A lysine on the last helix of the target, a DUF1292 domain-containing protein from Halanaerobium, meets the starting nanobody in three ways: through a salt bridge, a hydrogen bond and nonpolar packing. The site around it includes hydrophobic strands and an acidic loop. All structures and binding outcomes here are predictions, with no experimental measurements behind them.

Target sequence: MSDGQFWIDEEKKQLVLSDGESESRFYIEDDLIIEGTKYLIIVDSEGDEDTAATVIKIINEGGEELIAPVEDEEEFKKVKHEYTTKG

Starting nanobody, numbered sequentially along its chain: QVQLVESGGGMVQPGGSLRLSCAASGFTFSMYNMSWVRRAPGKGPEWVSTISALTDSTSYADSVKGRFTISRDNAKNTLYLQMNSLKPEDTALYYCARFDIIINVRVEYHWGQGTQVTVSS

Modelled complex:
Amino acid sequence: MSDGQFWIDEEKKQLVLSDGESESRFYIEDDLIIEGTKYLIIVDSEGDEDTAATVIKIINEGGEELIAPVEDEEEFKKVKHEYTTKG
Amino acid sequence: QVQLVESGGGMVQPGGSLRLSCAASGFTFSMYNMSWVRRAPGKGPEWVSTISALTDSTSYADSVKGRFTISRDNAKNTLYLQMNSLKPEDTALYYCARFDIIINVRVEYHWGQGTQVTVSS
């Protein structure tokens, strides 16, 4: 494939990022669907208790799934509200 | 463009206190986890503390727990590190860092230029 790709390791519940040479792995703490968009709440799998949760989203471009940061402030507020009130 | 500017470092005696600041610009500060990382002379980077944008929770390396406090003021786009009971081992260049997920598969931090903290008698 290209210089990078991602996939889900379902057994370990991890998001895996690879550039073909090395892998970075993140535990998936939760997933959310808000208005048809899927978000993952991830933490670094090599972090101790000290890693903070991060939100990313899954988008489709040209029939290909990509991960992307949440860059819109109103979108982030919706994710934060949903995540922090669900429990 | 992302800019992070650390300040507040200096020379202090053991047992003293310092408060570091990090002024952020070029991005929506409130949406990002922010960290402090330090680099002691001749050593690689050591993670110090992180504050979560999503949950506002804080975390610390064992070496600084109980002595350092991370905080943020989203209205001022500023990250802080209150350092108390400083030890010579805390001498380092302190960096403010932003966590990024780079499109398609890379994770990077953006770093400032750092502010020097020297703890010496």
């Amino acid at each position: 494939m290209s210089d990078g790709q991602f996939w889900i390791d379902e057994e370990k519940k991890q998001l895996v990022l690879s550039d073909g040479e090395s892998e970075s792995r993140f535990y998936i703490e939760d997933d959310l669907i808000i208005e048809g968009t899927k978000y993952l709440i991830i933490v670094d799998s090599e972090g101790d208790e000290d890693t903070a949760a991060t939100v990313i989203k899954i988008i489709n471009e040209g029939g290909e799934e990509l991960i992307a940061p949440v860059e819109d402030e109103e979108e982030f507020k919706k994710v934060k509200h949903e995540y922090t009130t669900k429990g | 463009q992302v800019q992070l500017v650390e300040s507040g470092g200096g020379m202090v005696q053991p047992g003293g206190s310092l408060r570091l600041s990090c002024a952020a610009s070029g991005f929506t500060f409130s949406m990002y986890n922010m960290s402090w990382v330090r680099r002691a002379p001749g050593k690689g980077p050591e993670w110090v503390s992180t504050i979560s944008a999503l949950t506002d929770s804080t975390s610390y390396a064992d070496s600084v727990k109980g002595r350092f406090t991370i905080s943020r003021d989203n209205a001022k786009n500023t990250l802080y590190l209150q350092m108390n009971s400083l030890k010579p081992e805390d001498t380092a260049l302190y960096y403010c860092a932003r966590f990024d997920i780079i499109i398609n598969v890379r994770v990077e931090y953006h770093w400032g230029q750092g502010t020097q903290v020297t703890v010496s008698s």

That lysine is the target's K80, and the binder's CDR2 lies against it. CDR1 reaches the same helix, while CDR3 covers the strands around target F26. Every edit is made to the binder, and each design is compared with its parent, the best design so far.

## Arginine at 103

Does I103R sacrifice binding strength? No, predicted strength is preserved. In CDR3, I103 only grazes target I67 and P69, whereas the arginine forms a salt bridge with target E61 and rests against L66. Binder N104 also gains hydrogen bonds to the target's I67 backbone. These added contacts bring no clear benefit, and the parent stays.

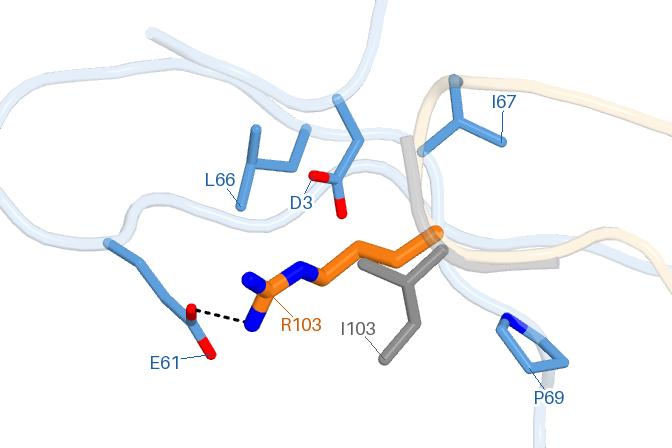
I103R, with the old side chain in gray, the new one in orange, and target E61, L66, I67 and P69 in blue. The close-ups each come from a single predicted structure, whose polar contacts are dashed; a bond that most other predictions lack is treated as absent in the text.

## Two opposite charges

Does the design with S52E and I103R gain or lose affinity? Neither; computed affinity is about the same. In CDR2, S52 scarcely reaches target A52 and A53, while glutamate contacts both and hydrogen bonds to the latter's backbone. Binder R103 now pairs with target E71, which suggests it has no fixed partner. Neither edit is kept.

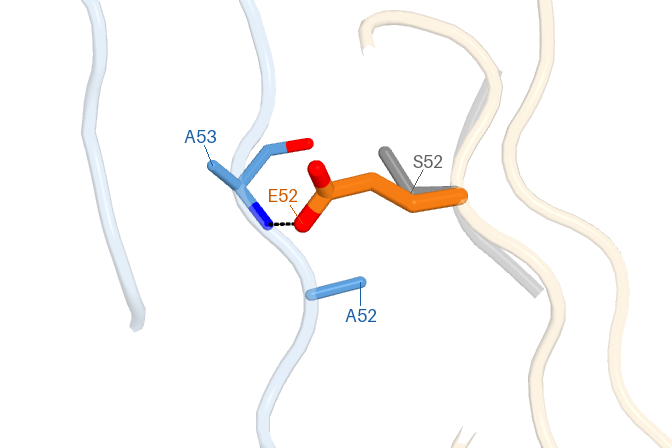
S52E beside target A52 and A53.

## Positions 54 and 105

How is binding affected by L54R with V105I? Very negatively, in the prediction. The parent's L54, in CDR2, nestles among target I41, F76, K80 and Y83, and its V105, in CDR3, touches target L17 and S18. The new design has no reliable placement. A positive charge may be unwelcome in a greasy patch beside a lysine, though either edit could be responsible.

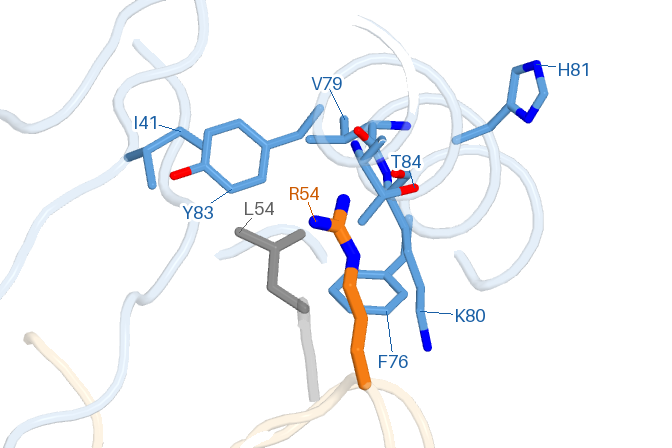
L54R laid onto the parent's pose, among target I41, F76, K80 and Y83.

## A pair of tyrosines

Would T28Y and L54Y leave the nanobody binding any differently from the parent? Yes, it is expected to bind far more weakly. In the parent, T28 of CDR1 leans on target E73, and L54 sits farther along the same helix. Tyrosine's ring may be too bulky at either spot, but no dependable complex emerges to tell us.

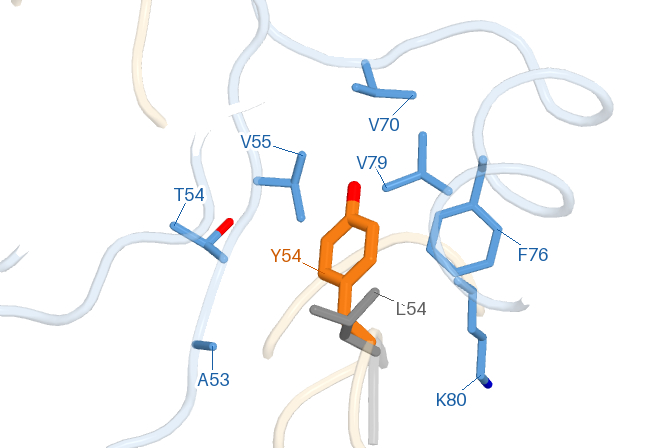
L54Y near target V55, F76 and K80.

## Trimming two asparagines

True or false: relative to the parent, N33A with N104G would favor binding? False; the pair strongly disfavors it in the model. N33, in CDR1, hydrogen bonds to target T54 and the target's A53 backbone, while N104, in CDR3, only brushes the surface. Alanine's side chain cannot make those bonds, a plausible cause, although the new contacts are uncertain.

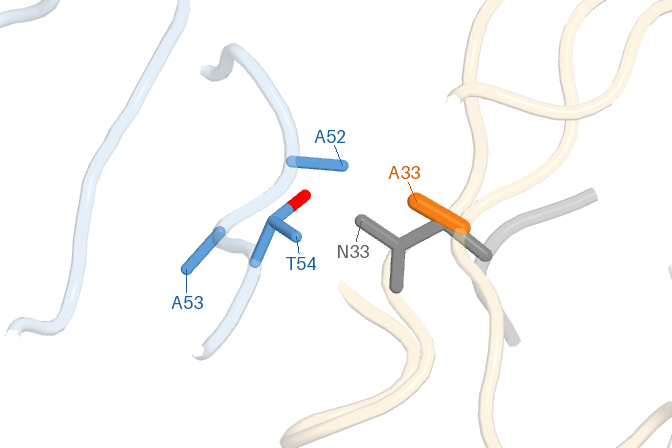
N33A facing target A52, A53 and T54.

## Two close substitutes

Do N33D and I101L sacrifice binding strength? Yes, much of the predicted strength goes, and no clear binding mode remains. Aspartate keeps the shape of binder N33 but cannot donate a hydrogen bond, and it brings negative charge to an acidic target. Leucine might also disturb the contact that I101, in CDR3, makes with target I56.

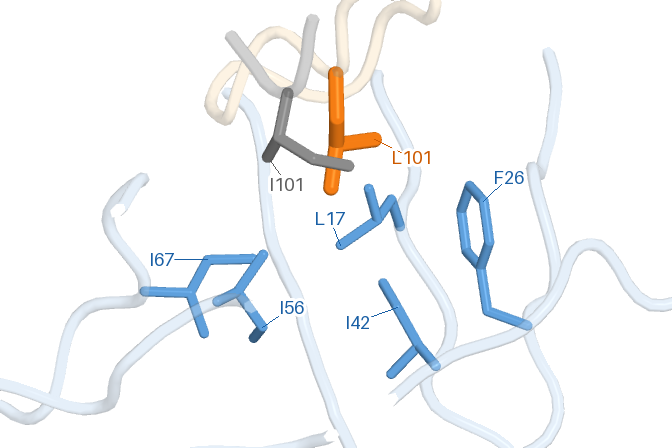
I101L among target L17, F26, I42 and I56.

## Leucine at 50

Can you tell whether the T50L design gains or loses affinity? It gains predicted affinity. In CDR2, T50 hardly reaches target A52, but the longer leucine lies against both T51 and A52. Nearby, binder W47 settles against target E49, and binder S30 gains a hydrogen bond to target E73. Better nonpolar coverage of the loop seems to outweigh the bond that binder N33 loses to target T54. This design becomes the parent.

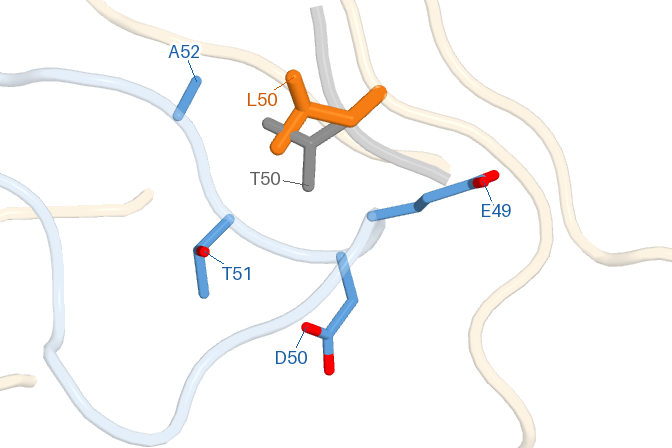
T50L along target E49, D50, T51 and A52.

## Neighbors in CDR2

How does binding respond to S52D with A53R? Modelled binding falls sharply. Binder S52 only skims target A52, while binder A53 hydrogen bonds to target K80 through its backbone. Two larger, charged side chains may not fit so close to the target, but without a trustworthy pose that remains a guess.

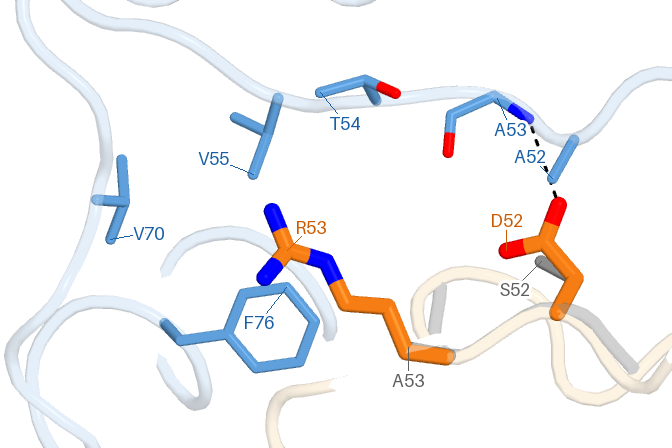
S52D and A53R near target A52, A53, V70 and F76.

## Aspartate and proline

Would L50D and N104P make the nanobody bind any differently? Yes, more weakly, according to the prediction. Aspartate gives up the leucine's hold on target T51 and A52, and binder W47 comes away from target E49 and D50. Proline touches target G4 just as N104 does. Suspicion therefore falls on position 50, where an acid may be repelled by the acidic loop.

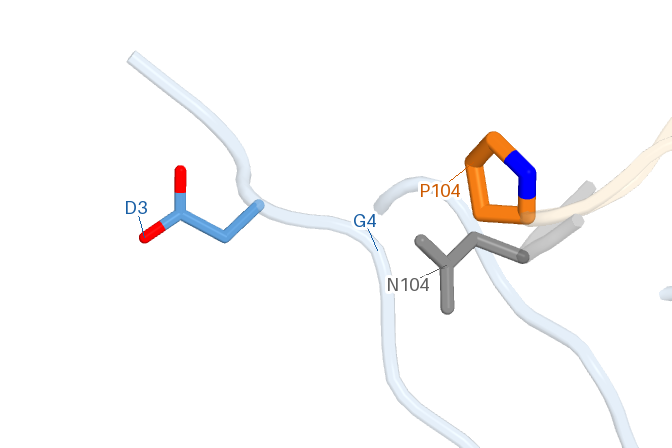
N104P beside target D3 and G4.

## Enlarging two asparagines

True or false: N33Y with N104Q would favor binding over the parent? False; computed binding is much weaker, with no convincing arrangement of the two proteins. In the parent, N33 bonds to the target's A53 backbone and N104 touches target G4. A ring probably cannot reproduce that short polar link, though glutamine may contribute to the loss.

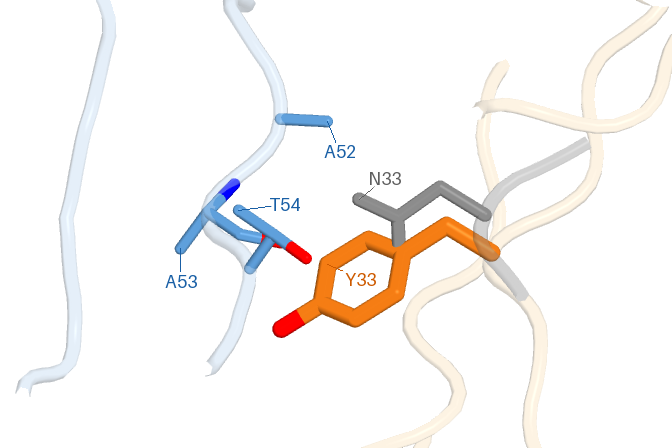
N33Y next to target A52, A53 and T54.

## Threonine at 99

Does F99T cost binding strength? No, predicted strength holds about level. In this parent, F99 of CDR3 makes only glancing contact with target T54, and threonine makes no lasting contact at all. There is apparently little to lose, and the parent keeps F99.

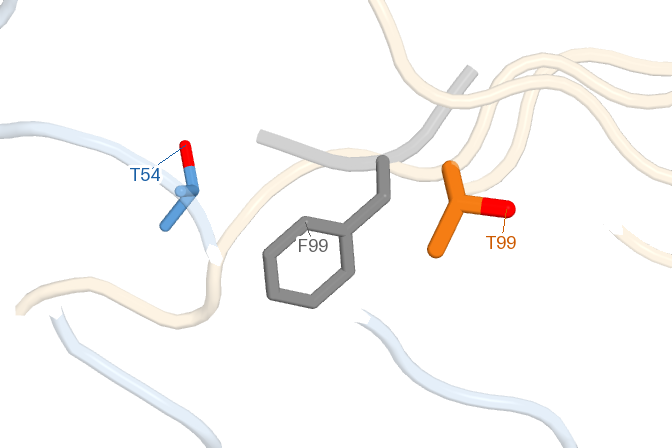
F99T with target T54.

## Two alanines

Is affinity gained or lost with M31A and V105A? It is gained, in the model. In CDR1, M31 spreads over target E71, E73 and F76, whereas alanine touches only F76. Binder T28 and Y32 gain hydrogen bonds to target E71, and binder N33 regains its bond to target T54. Position 105 shifts from target D19 to Q5 and L17. Smaller side chains may let the loops seat more closely, but neither edit can be credited alone. Both carry forward.

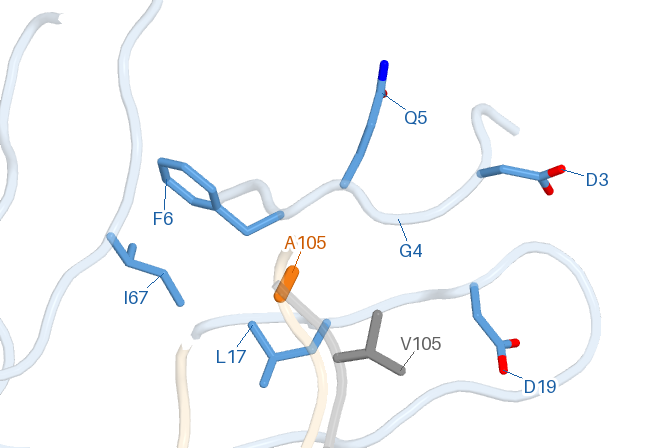
V105A near target Q5, L17 and D19.

## One arginine in, one out

What do A53R and R106Q do to binding? They are predicted to weaken it greatly, leaving no settled pose. Binder A53 now sits against target F76, where arginine probably lacks room. Glutamine also removes the charge with which R106, in CDR3, pairs with target D19, so there are two possible causes.

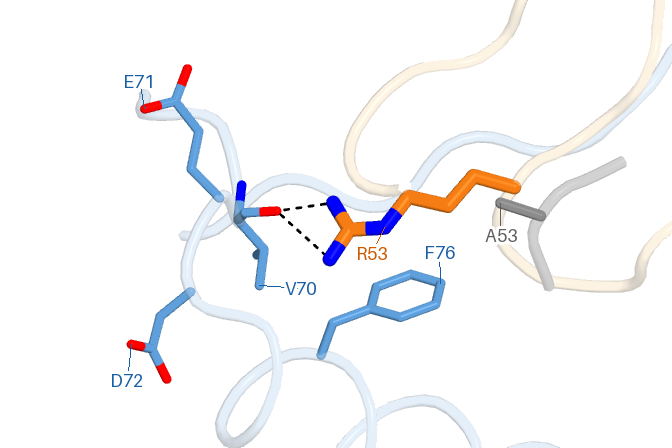
A53R beside target V70, E71, D72 and F76.

## Isoleucine at 53

Would A53I alone bind any differently from the parent? Yes, far more weakly, by prediction. Isoleucine retains the contact with target F76 and the backbone hydrogen bond to target K80. However, binder N33 loses its bond to target T54, and binder S59 its packing against target E49. Extra bulk may nudge the interface apart, although these modest changes do not fully explain so large a drop.

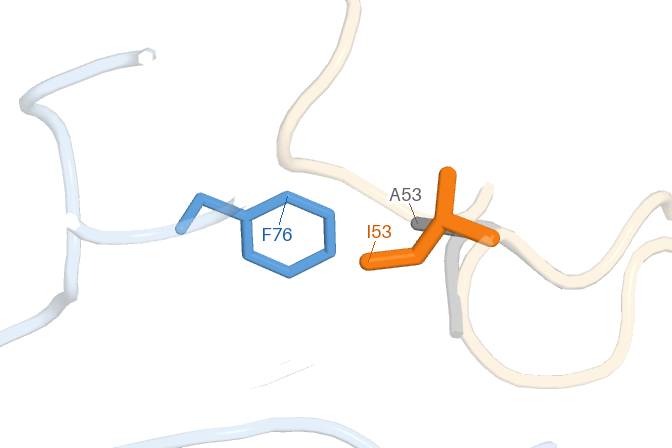
A53I against target F76.

## Positions 56 and 101

True or false: D56F with I101V would favor binding? False; the pair is expected to disfavor it. In CDR2, phenylalanine trades the salt bridge between D56 and target K80 for a faint touch. Valine still reaches target F26 but loses the isoleucine's contacts with I42 and T54. Either the lost charge pair or the thinner packing could matter.

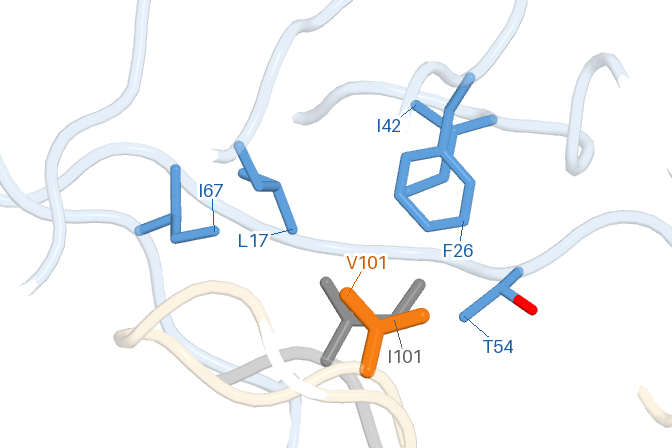
I101V among target F26, I42 and T54.

## Neighbors in CDR3

Do I102T and I103R sacrifice binding strength? No, predicted strength improves. Neither isoleucine has a steady partner in the parent. Threonine lightly touches target I67 and P69, while arginine forms a salt bridge with target E61 and lies against A68. Since I103R makes little difference in the earlier designs, the gain may depend on T102 or on the edits adopted in between. This design becomes the parent.

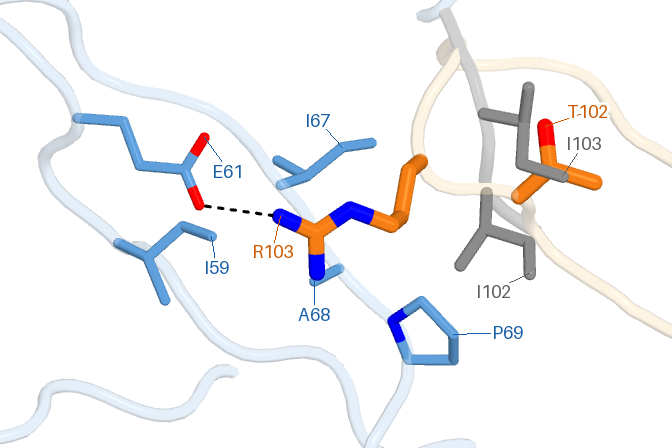
I102T and I103R near target E61, I67, A68 and P69.

## Tyrosine at 54

Does L54Y on its own gain or lose affinity? It loses a great deal of computed affinity. Leucine contacts target I41, A53, V55, F76, K80 and Y83, and tyrosine keeps only V55 and F76. Binder N33 also loses its bond to the target's A52 backbone. The pocket appears to suit a compact, branched side chain better than a long ring with a polar tip.

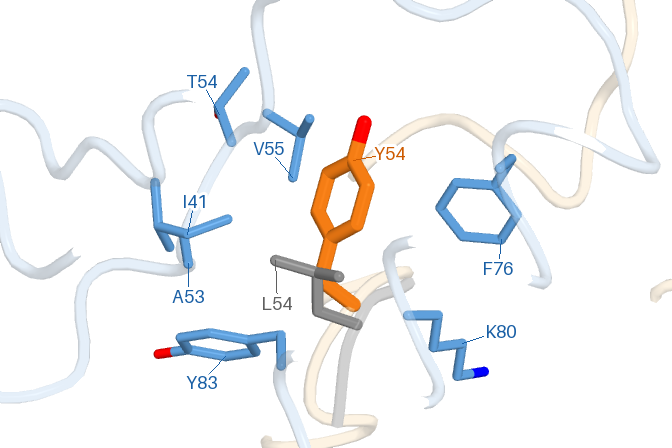
L54Y among target I41, V55, F76, K80 and Y83.

## Rings at 33 and 56

How is binding affected by N33F and D56H? Very negatively, in the model, which finds no reliable pose. Phenylalanine cannot replace the hydrogen bonds from binder N33 to the backbone of target A52 and A53. Histidine, mostly uncharged, is unlikely to pair with target K80 as D56 does. Either change could account for the result.

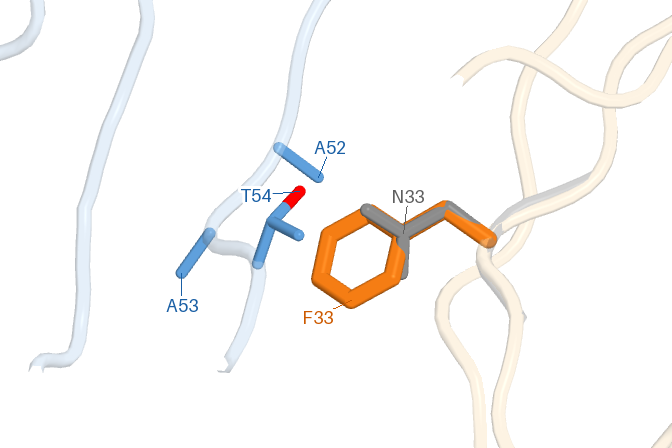
N33F laid onto the parent's pose, beside target A52, A53 and T54.

## What the predictions favor

The best design overall carries M31A, T50L, I102T, I103R and V105A. It is predicted to bind far better than the start, and its interface is modelled with confidence.

Final sequence: QVQLVESGGGMVQPGGSLRLSCAASGFTFSAYNMSWVRRAPGKGPEWVSLISALTDSTSYADSVKGRFTISRDNAKNTLYLQMNSLKPEDTALYYCARFDITRNARVEYHWGQGTQVTVSS

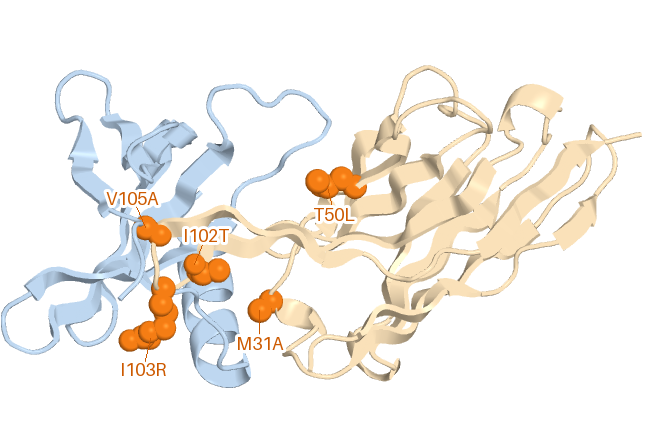
The whole final complex, with the target in pale blue, the binder in pale orange and the side chains that differ from the start as orange spheres.

The predictions favor a binder whose CDR2 fits closely against the target's helix. That means leucine at 54 for the pocket lined by target I41, F76 and Y83, and a small alanine at 53. Leucine at 50 adds nonpolar contact with target T51 and A52. Single edits support all three choices.

Paired edits suggest keeping binder N33 for hydrogen bonds to the target's backbone, D56 for its salt bridge with target K80, and I101 for the hydrophobic surface around target F26. They also favor alanines at binder positions 31 and 105 together, and T102 alongside an R103 that reaches target E61.

The changes to avoid are added bulk at binder positions 53 and 54 and, less certainly, an acid at 50 or the replacement of N33 or D56. Extra contacts alone do not ensure stronger predicted binding, and every improvement here leaves the binder's N33, A53, L54 and D56 in place.